Interviewer: The surface this nanobody covers takes in the target's N-terminal loop, the helix after it and a hydrophobic patch on nearby strands. The target is a DUF1491 family protein from an Alphaproteobacteria bacterium.

Target sequence: MSAQIPTALFVEGHLANLTAKAVSYYFIQKGNAASGLILVKITNINGRARLLVQQRDFTHDCLVWRAALEEETVEERDADAYIKRAISRDPDLWVLEIEDETLANPFEEASRIES

Starting nanobody: DVQLVESGGGSVQAGGSLRLSCAASGRISSFDILAWFRQAPGKEREFVVAILQSLNRTSYADSVKGRFTISVDNAKDTVYLQMNSLKPEDTAVYYCAAFVFGGGPFSYSEYWGLGTQVTVSS

Backbone model:
Amino acid sequence: MSAQIPTALFVEGHLANLTAKAVSYYFIQKGNAASGLILVKITNINGRARLLVQQRDFTHDCLVWRAALEEETVEERDADAYIKRAISRDPDLWVLEIEDETLANPFEEASRIES
Amino acid sequence: DVQLVESGGGSVQAGGSLRLSCAASGRISSFDILAWFRQAPGKEREFVVAILQSLNRTSYADSVKGRFTISVDNAKDTVYLQMNSLKPEDTAVYYCAAFVFGGGPFSYSEYWGLGTQVTVSS
């Protein structure tokens, strides 16, 4: 799909919002600036994580967020193993880690994106 | 709900200029990203330019760099596309698009206009 804004522009805008809220983040991989997809790991200090990935929804011709693993919250080691495999398969993938002590779901509005 | 209405399309000879306008029904400053896309006959819609308003950061497709300029007039709730040095390859329907970031990481809502035709004859 060539009809999207550059991924780097989206990432830059969202990271500015995180910085304004003093939310810690870290790049595990910087992907393709124009069209890369995004994988986000949300972690806390208790060894638990949420792992969310963008996928193309061909039925609605849009990008949607999905839990990358079967469970919504997983052990951090399992999220890290998934990330290692994802990076080995896709150098264009953007991979970010966000720290949130409560694993609060910033995807309260994610259902609108999936439609 | 938010509506975007493009205008300013038309026919022009190669080397000429056009200025497209996109009027928003709401406050244009409420959008995080404003963009122009285009679709030529028989081709997929393609990215032309976008502006990330919070950082005043623009990104242009390589094919239009140096020739096209995006700008925003917040007082008129309008985004513009100044197109100079037009080529026949620029012939397309041009669409205005706007994006609002959601509450989650990298979530967003998108709004599209119906498009305006630009035809560049050689």

Designer: Every structure and effect on binding here comes from computed models of the complex, with nothing measured. Numbering is sequential along each chain. Replacements are always in the binder, and each mutant is compared with its parent, the best design so far.

Interviewer: Take Ala50Tyr + Phe101Met. Ala50 in CDR2 grazes target Leu9, and Phe101 in CDR3 rests on the target helix at Phe10, Gly13 and His14. Is predicted binding enhanced?

Designer: No, greatly diminished. No reliable pose emerges. Tyrosine may crowd the helix, or methionine may cover it less well than a flat ring.

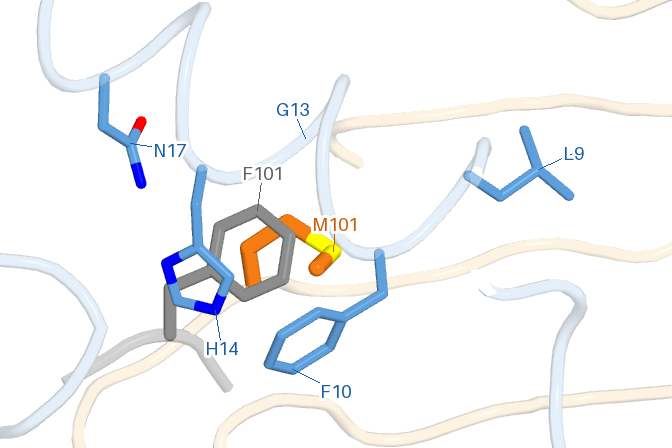
Phe101Met near target Phe10, Gly13 and His14, with the old side chain gray, the new one orange and target residues blue. Dashes in these pictures mark polar contacts in a single prediction; only those that persist from model to model count as bonds in the text.

Interviewer: In Leu52Gln + Phe101Asn, Phe101 changes along with CDR2's Leu52, which lies against target Leu9, Glu12 and Gly13. Would this make the binder worse or better?

Designer: Far worse, by prediction, and the binder cannot be placed with confidence. Two polar amides probably make poor substitutes for hydrophobic cover on the helix.

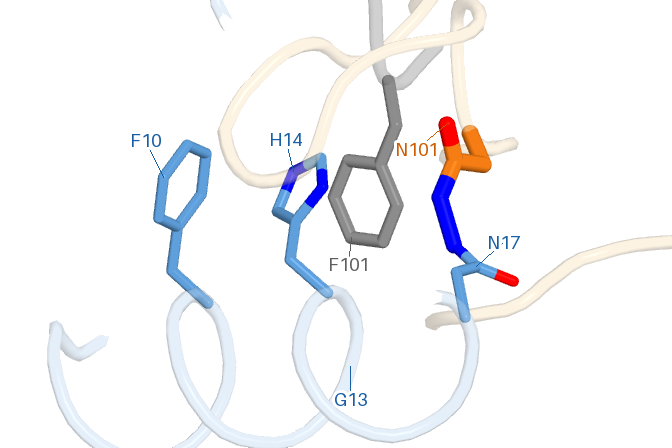
Phe101Asn near target Phe10, Gly13, His14 and Asn17.

Interviewer: Leu52Asn + Phe106Ile pairs that leucine with CDR3's Phe106, which nestles among target Val11, His14, Ile38, Trp65 and Leu96. Would it mature affinity?

Designer: No, predicted affinity erodes sharply, again without a trustworthy pose. Either a polar residue on the helix or a smaller one in the hydrophobic patch could be responsible.

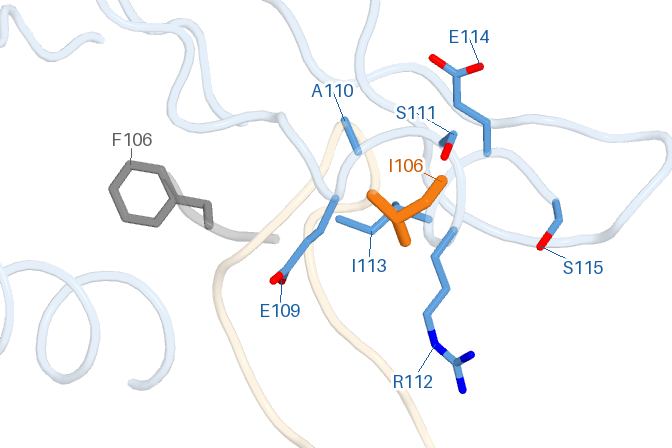
Phe106Ile, with the mutant laid onto the parent's pose, near target residues Glu109 to Ser115.

Interviewer: Asn56Gly + Phe106Trp changes the same phenylalanine, plus a CDR2 residue with no lasting target contact. Would it hurt the grip?

Designer: No, the model says it improves, so this becomes the parent. The pose moves, Trp106 meets target Cys62 and Val64, and binder Pro105 leaves target Phe107. A larger ring may bury more surface, or glycine may ease the CDR2 turn; the two effects cannot be separated.

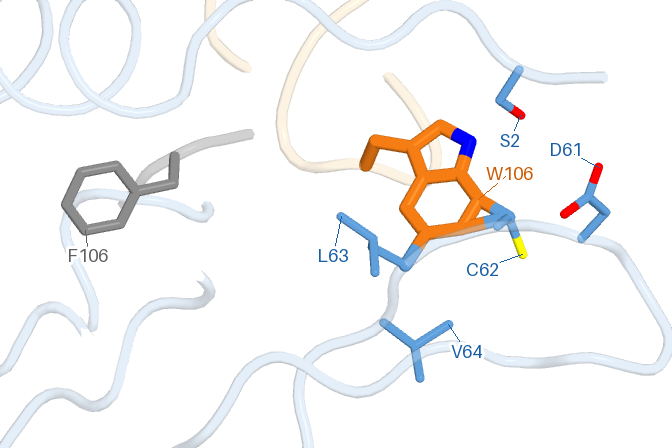
Phe106Trp, with the old binder laid onto the new pose, near target Cys62, Leu63 and Val64.

Interviewer: Consider Ile33Pro + Val100Gly. Ile33 in CDR1 touches target Ile5 and Leu9, while Val100 in CDR3 brushes target Arg112. Is binding enhanced?

Designer: No, it is predicted to diminish. Pro33 keeps only target Ile5, Gly100 has no stable contact, and in the altered pose binder Arg57 loses target Leu9. Both replacements change backbone freedom, which may unsettle the loops.

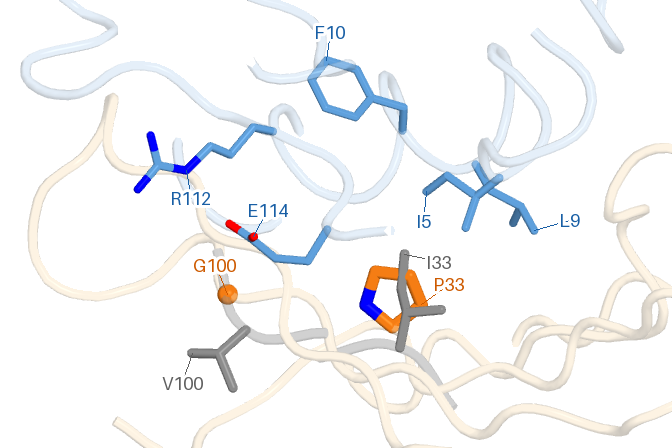
Ile33Pro + Val100Gly near target Ile5, Leu9 and Arg112.

Interviewer: With Phe31Arg + Ser59Arg, CDR1's Phe31 has no regular partner, and CDR2's Ser59 skims target Pro6 and Leu9. Worse or better?

Designer: Worse, in the prediction. Arg31 only grazes the helix and Arg59 leans on target Pro6. The binder shifts, gaining some contacts and losing others. Neither arginine forms a salt bridge, so their charges may go uncompensated.

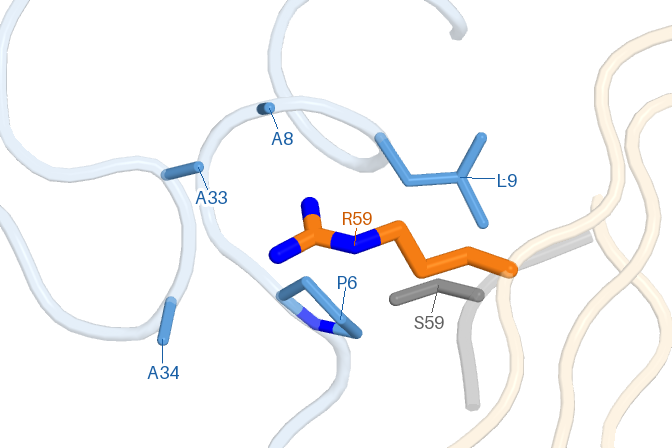
Ser59Arg near target Pro6, Ala8 and Leu9.

Interviewer: What about Leu34Met + Phe99Ile? Leu34 in CDR1 stays off the target, and Phe99 in CDR3 sits on target Ile5. Is this an affinity-maturing change?

Designer: Yes, computed affinity matures, and both replacements are carried forward. Ile99 reaches target Phe10 as well as Ile5, and binder framework residue Phe37 also gains target Ile5. The compact isoleucine may let these hydrophobic groups fit closer, though Met34 could help indirectly.

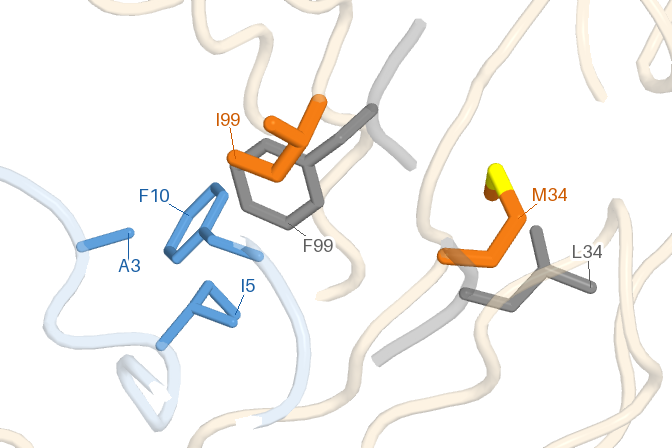
Phe99Ile + Leu34Met near target Ala3, Ile5 and Phe10.

Interviewer: Now Phe101Trp + Ser107Thr. Phe101 covers the helix and shares a backbone hydrogen bond with target Ser111. CDR3's Ser107 hydrogen-bonds to target Gln54 and the Leu63 backbone. Would the grip suffer?

Designer: Yes, modelled binding weakens. Trp101 adds target Asn17 and a hydrogen bond to Gly13, but the Ser111 bond goes. Thr107 trades its hydrogen bonds for contact with target Pro106, and binder Arg57 stops packing against target Glu12. Those losses seem to outweigh the extra helix coverage.

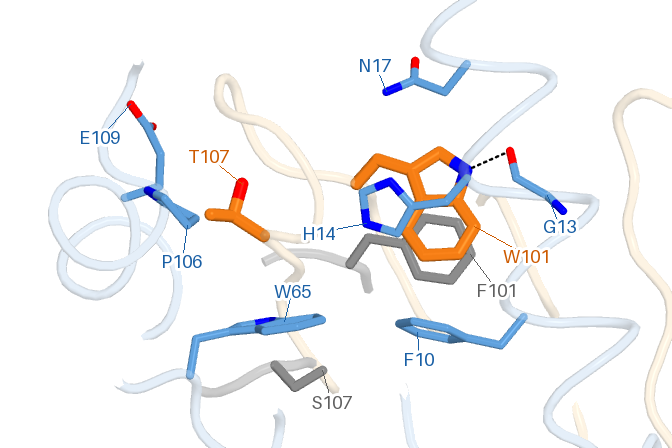
Phe101Trp + Ser107Thr near target Gly13, His14, Asn17 and Pro106.

Interviewer: Ser107Ala + Glu110Gln alters that serine and CDR3's Glu110, which touches target Ser2 and hydrogen-bonds to the Ala3 backbone. Is binding enhanced?

Designer: No, the prediction has it diminished. Ala107 merely brushes target His14 and Trp65, and Gln110 has no persistent contact. Losing polar anchors at both positions is the likely cost.

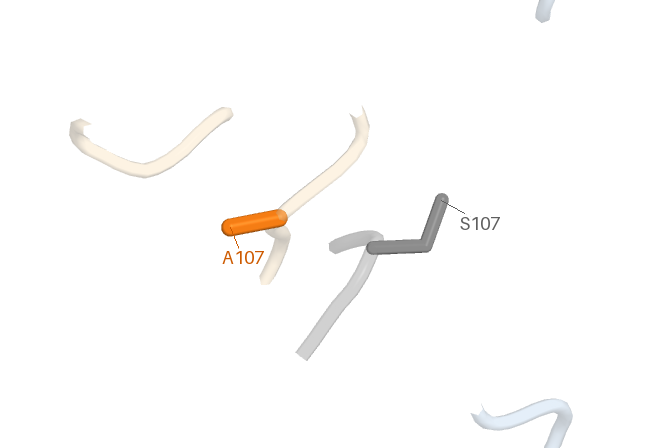
Ser107Ala, with the old binder laid onto the new pose and no target residue close enough to draw.

Interviewer: In Asp32Tyr + Phe101Tyr, CDR1's Asp32 starts out just touching target Ser111, with Phe101 on the helix. Would binding be worse or better?

Designer: It is expected to be worse. The pose rearranges, with Tyr32 taking over target Phe10, Gly13 and His14, and Tyr101 left grazing target Ser111. Binder Glu110 even gains a salt bridge to target Arg56. The rings may be competing for one site.

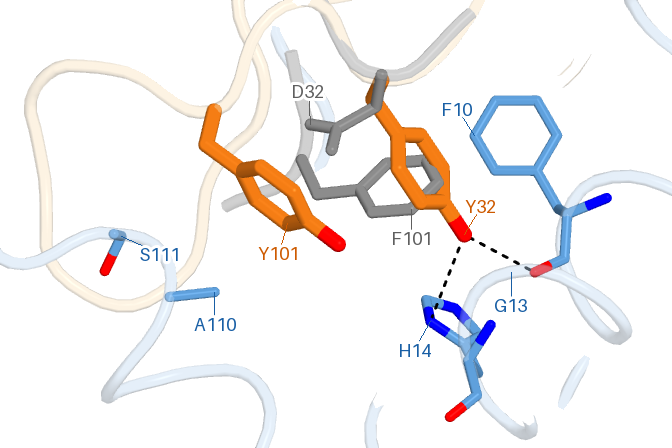
Phe101Tyr + Asp32Tyr, with the old binder laid onto the new pose, near target Phe10, Gly13, His14 and Ser111.

Interviewer: Phe101Asn + Ser107Arg replaces both the ring on the helix and the serine bonded to target Gln54 and Leu63. Would affinity mature?

Designer: No, it erodes badly in the model. The binder moves, Asn101 leaves the helix, and Arg107 lies on target Cys62 without the serine's hydrogen bonds. Two anchors appear to go at once.

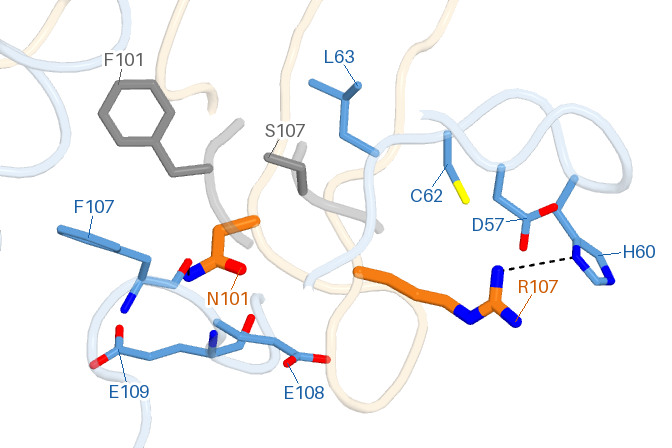
Phe101Asn + Ser107Arg near target Cys62, Leu63, Phe107 and Glu109.

Interviewer: Phe101Leu + Gly102Lys changes that ring and its neighbour, which lightly touches target Phe107 through Ala110. Would it hurt the grip?

Designer: Yes, predicted binding weakens greatly. Leu101 keeps the helix contacts but loses the bond to target Ser111, and Lys102 finds no steady partner. The pose shifts and binder Leu55 leaves target Glu12. Perhaps the loop needs glycine's flexibility, or leucine is an inadequate stand-in for the ring.

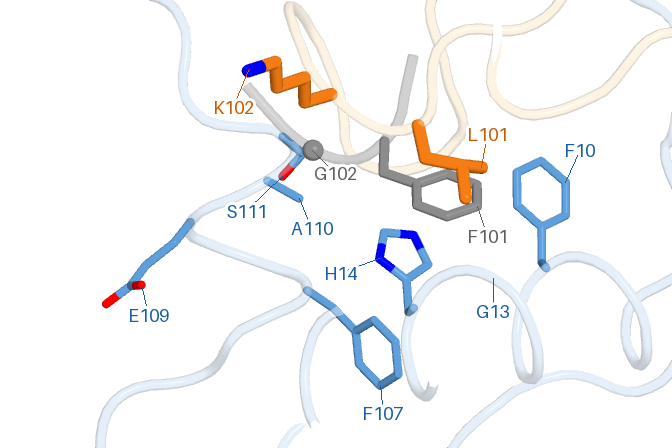
Phe101Leu + Gly102Lys near target Phe10, His14, Glu109 and Ser111.

Interviewer: For Ile33Val + Ser59Phe, the isoleucine spans target Ile5 and Leu9, and the serine skims target Pro6 and Leu9. Is binding enhanced?

Designer: No, computed binding is diminished. Val33 keeps only target Leu9. Phe59 covers target Ala8, Leu9 and Glu12, but the pose changes, and binder Leu55 and Arg57 lose packing on the helix. The new ring may be displacing useful neighbours.

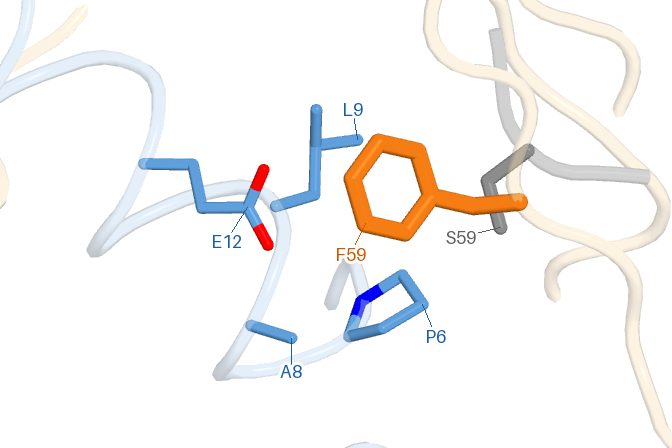
Ser59Phe near target Pro6, Ala8, Leu9 and Glu12.

Interviewer: Take Leu55Ile + Gly104Ala. CDR2's Leu55 rests on target Glu12 and Ala16, and CDR3's Gly104 brushes target Glu108. Worse or better?

Designer: Predicted to be far worse. Ile55 loses target Ala16, while Ala104 gains target Pro106 and binder Pro105 gains target Leu18. Such small contact changes do not explain so large a drop.

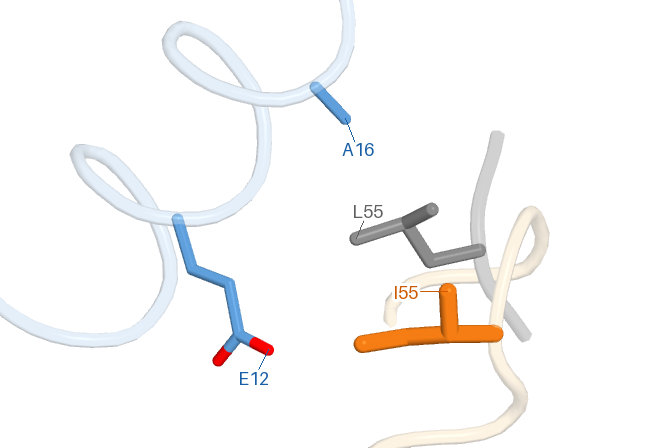
Leu55Ile near target Glu12 and Ala16.

Interviewer: Ile33Val + Leu55Trp changes the isoleucine on target Ile5 and Leu9 and the leucine on target Glu12 and Ala16. Would that mature affinity?

Designer: No, modelled affinity erodes steeply. Val33 holds only target Ile5, and Trp55 moves to target Leu15 and Ala16. As the binder shifts, its Phe37 loses target Ile5. Valine may be too short to span both partners, and tryptophan too bulky here.

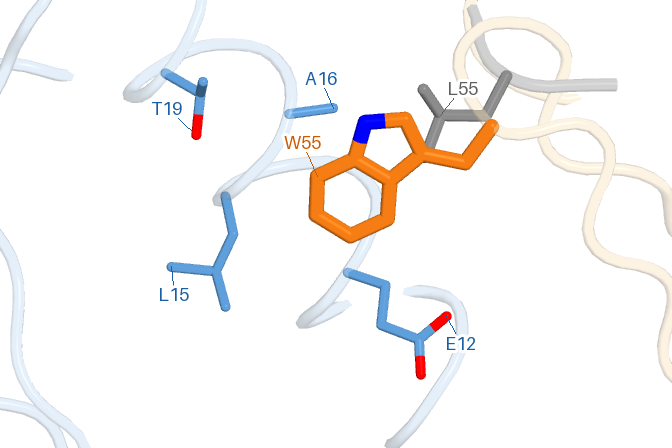
Leu55Trp near target Glu12, Leu15, Ala16 and Thr19.

Interviewer: Consider Phe31Leu + Asp32Asn in CDR1, where Phe31 has no regular contact and Asp32 just reaches target Ser111. Would it hurt the grip?

Designer: No, the predicted grip improves greatly, and both replacements are kept. Neither new residue has a steady target contact. Elsewhere, binder Phe37 and Ile99 gain target Met1, Ile99 gives up target Ile5, and binder Trp106 gains target Phe107. The effect looks indirect, perhaps through loop shape, and the contacts do not reveal which replacement matters.

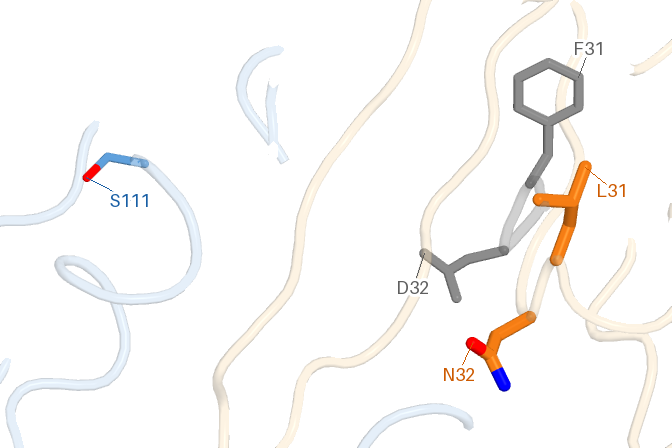
Asp32Asn + Phe31Leu near target Ser111.

Interviewer: Which design comes out best overall?

Designer: That one, with a confidently modelled interface and predicted binding far better than the start. It carries Phe31Leu + Asp32Asn + Leu34Met + Asn56Gly + Phe99Ile + Phe106Trp.

Its sequence is: DVQLVESGGGSVQAGGSLRLSCAASGRISSLNIMAWFRQAPGKEREFVVAILQSLGRTSYADSVKGRFTISVDNAKDTVYLQMNSLKPEDTAVYYCAAIVFGGGPWSYSEYWGLGTQVTVSS

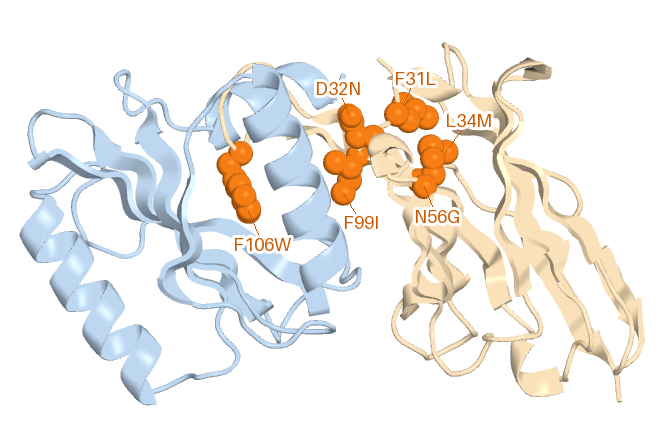
The whole final complex, with the target pale blue, the binder pale orange and side chains that differ from the start as orange spheres.

Interviewer: So what does this target want from a binder?

Designer: The predictions favor hydrophobic cover on the helix, from binder Leu52, Leu55 and Phe101, with binder Arg57 forming a salt bridge to target Glu12. They favor a large aromatic at binder position 106, where tryptophan ends up among target Val11, His14, Ile38, Val40, Trp65, Leu96, Ile98 and Phe107.

The target's N-terminal loop is held by the binder's aliphatic Ile33 and Ile99, its aromatic Phe37, Phe47, Tyr108 and Trp112, and hydrogen bonds from its Glu110. Small residues suit the middle of CDR3, where binder Gly102 and Gly103 finally bond through their backbones to target Lys21, and Ser107 bonds to target Pro106.

The models disfavor polar residues at binder position 52, bulk at 59, shortening Ile33, and every replacement tried for Leu55, Phe101 and Ser107. All were tested in pairs, so individual blame is uncertain. Added contacts often come with weaker predicted binding when existing ones are displaced, while modest changes just outside the interface deserve attention.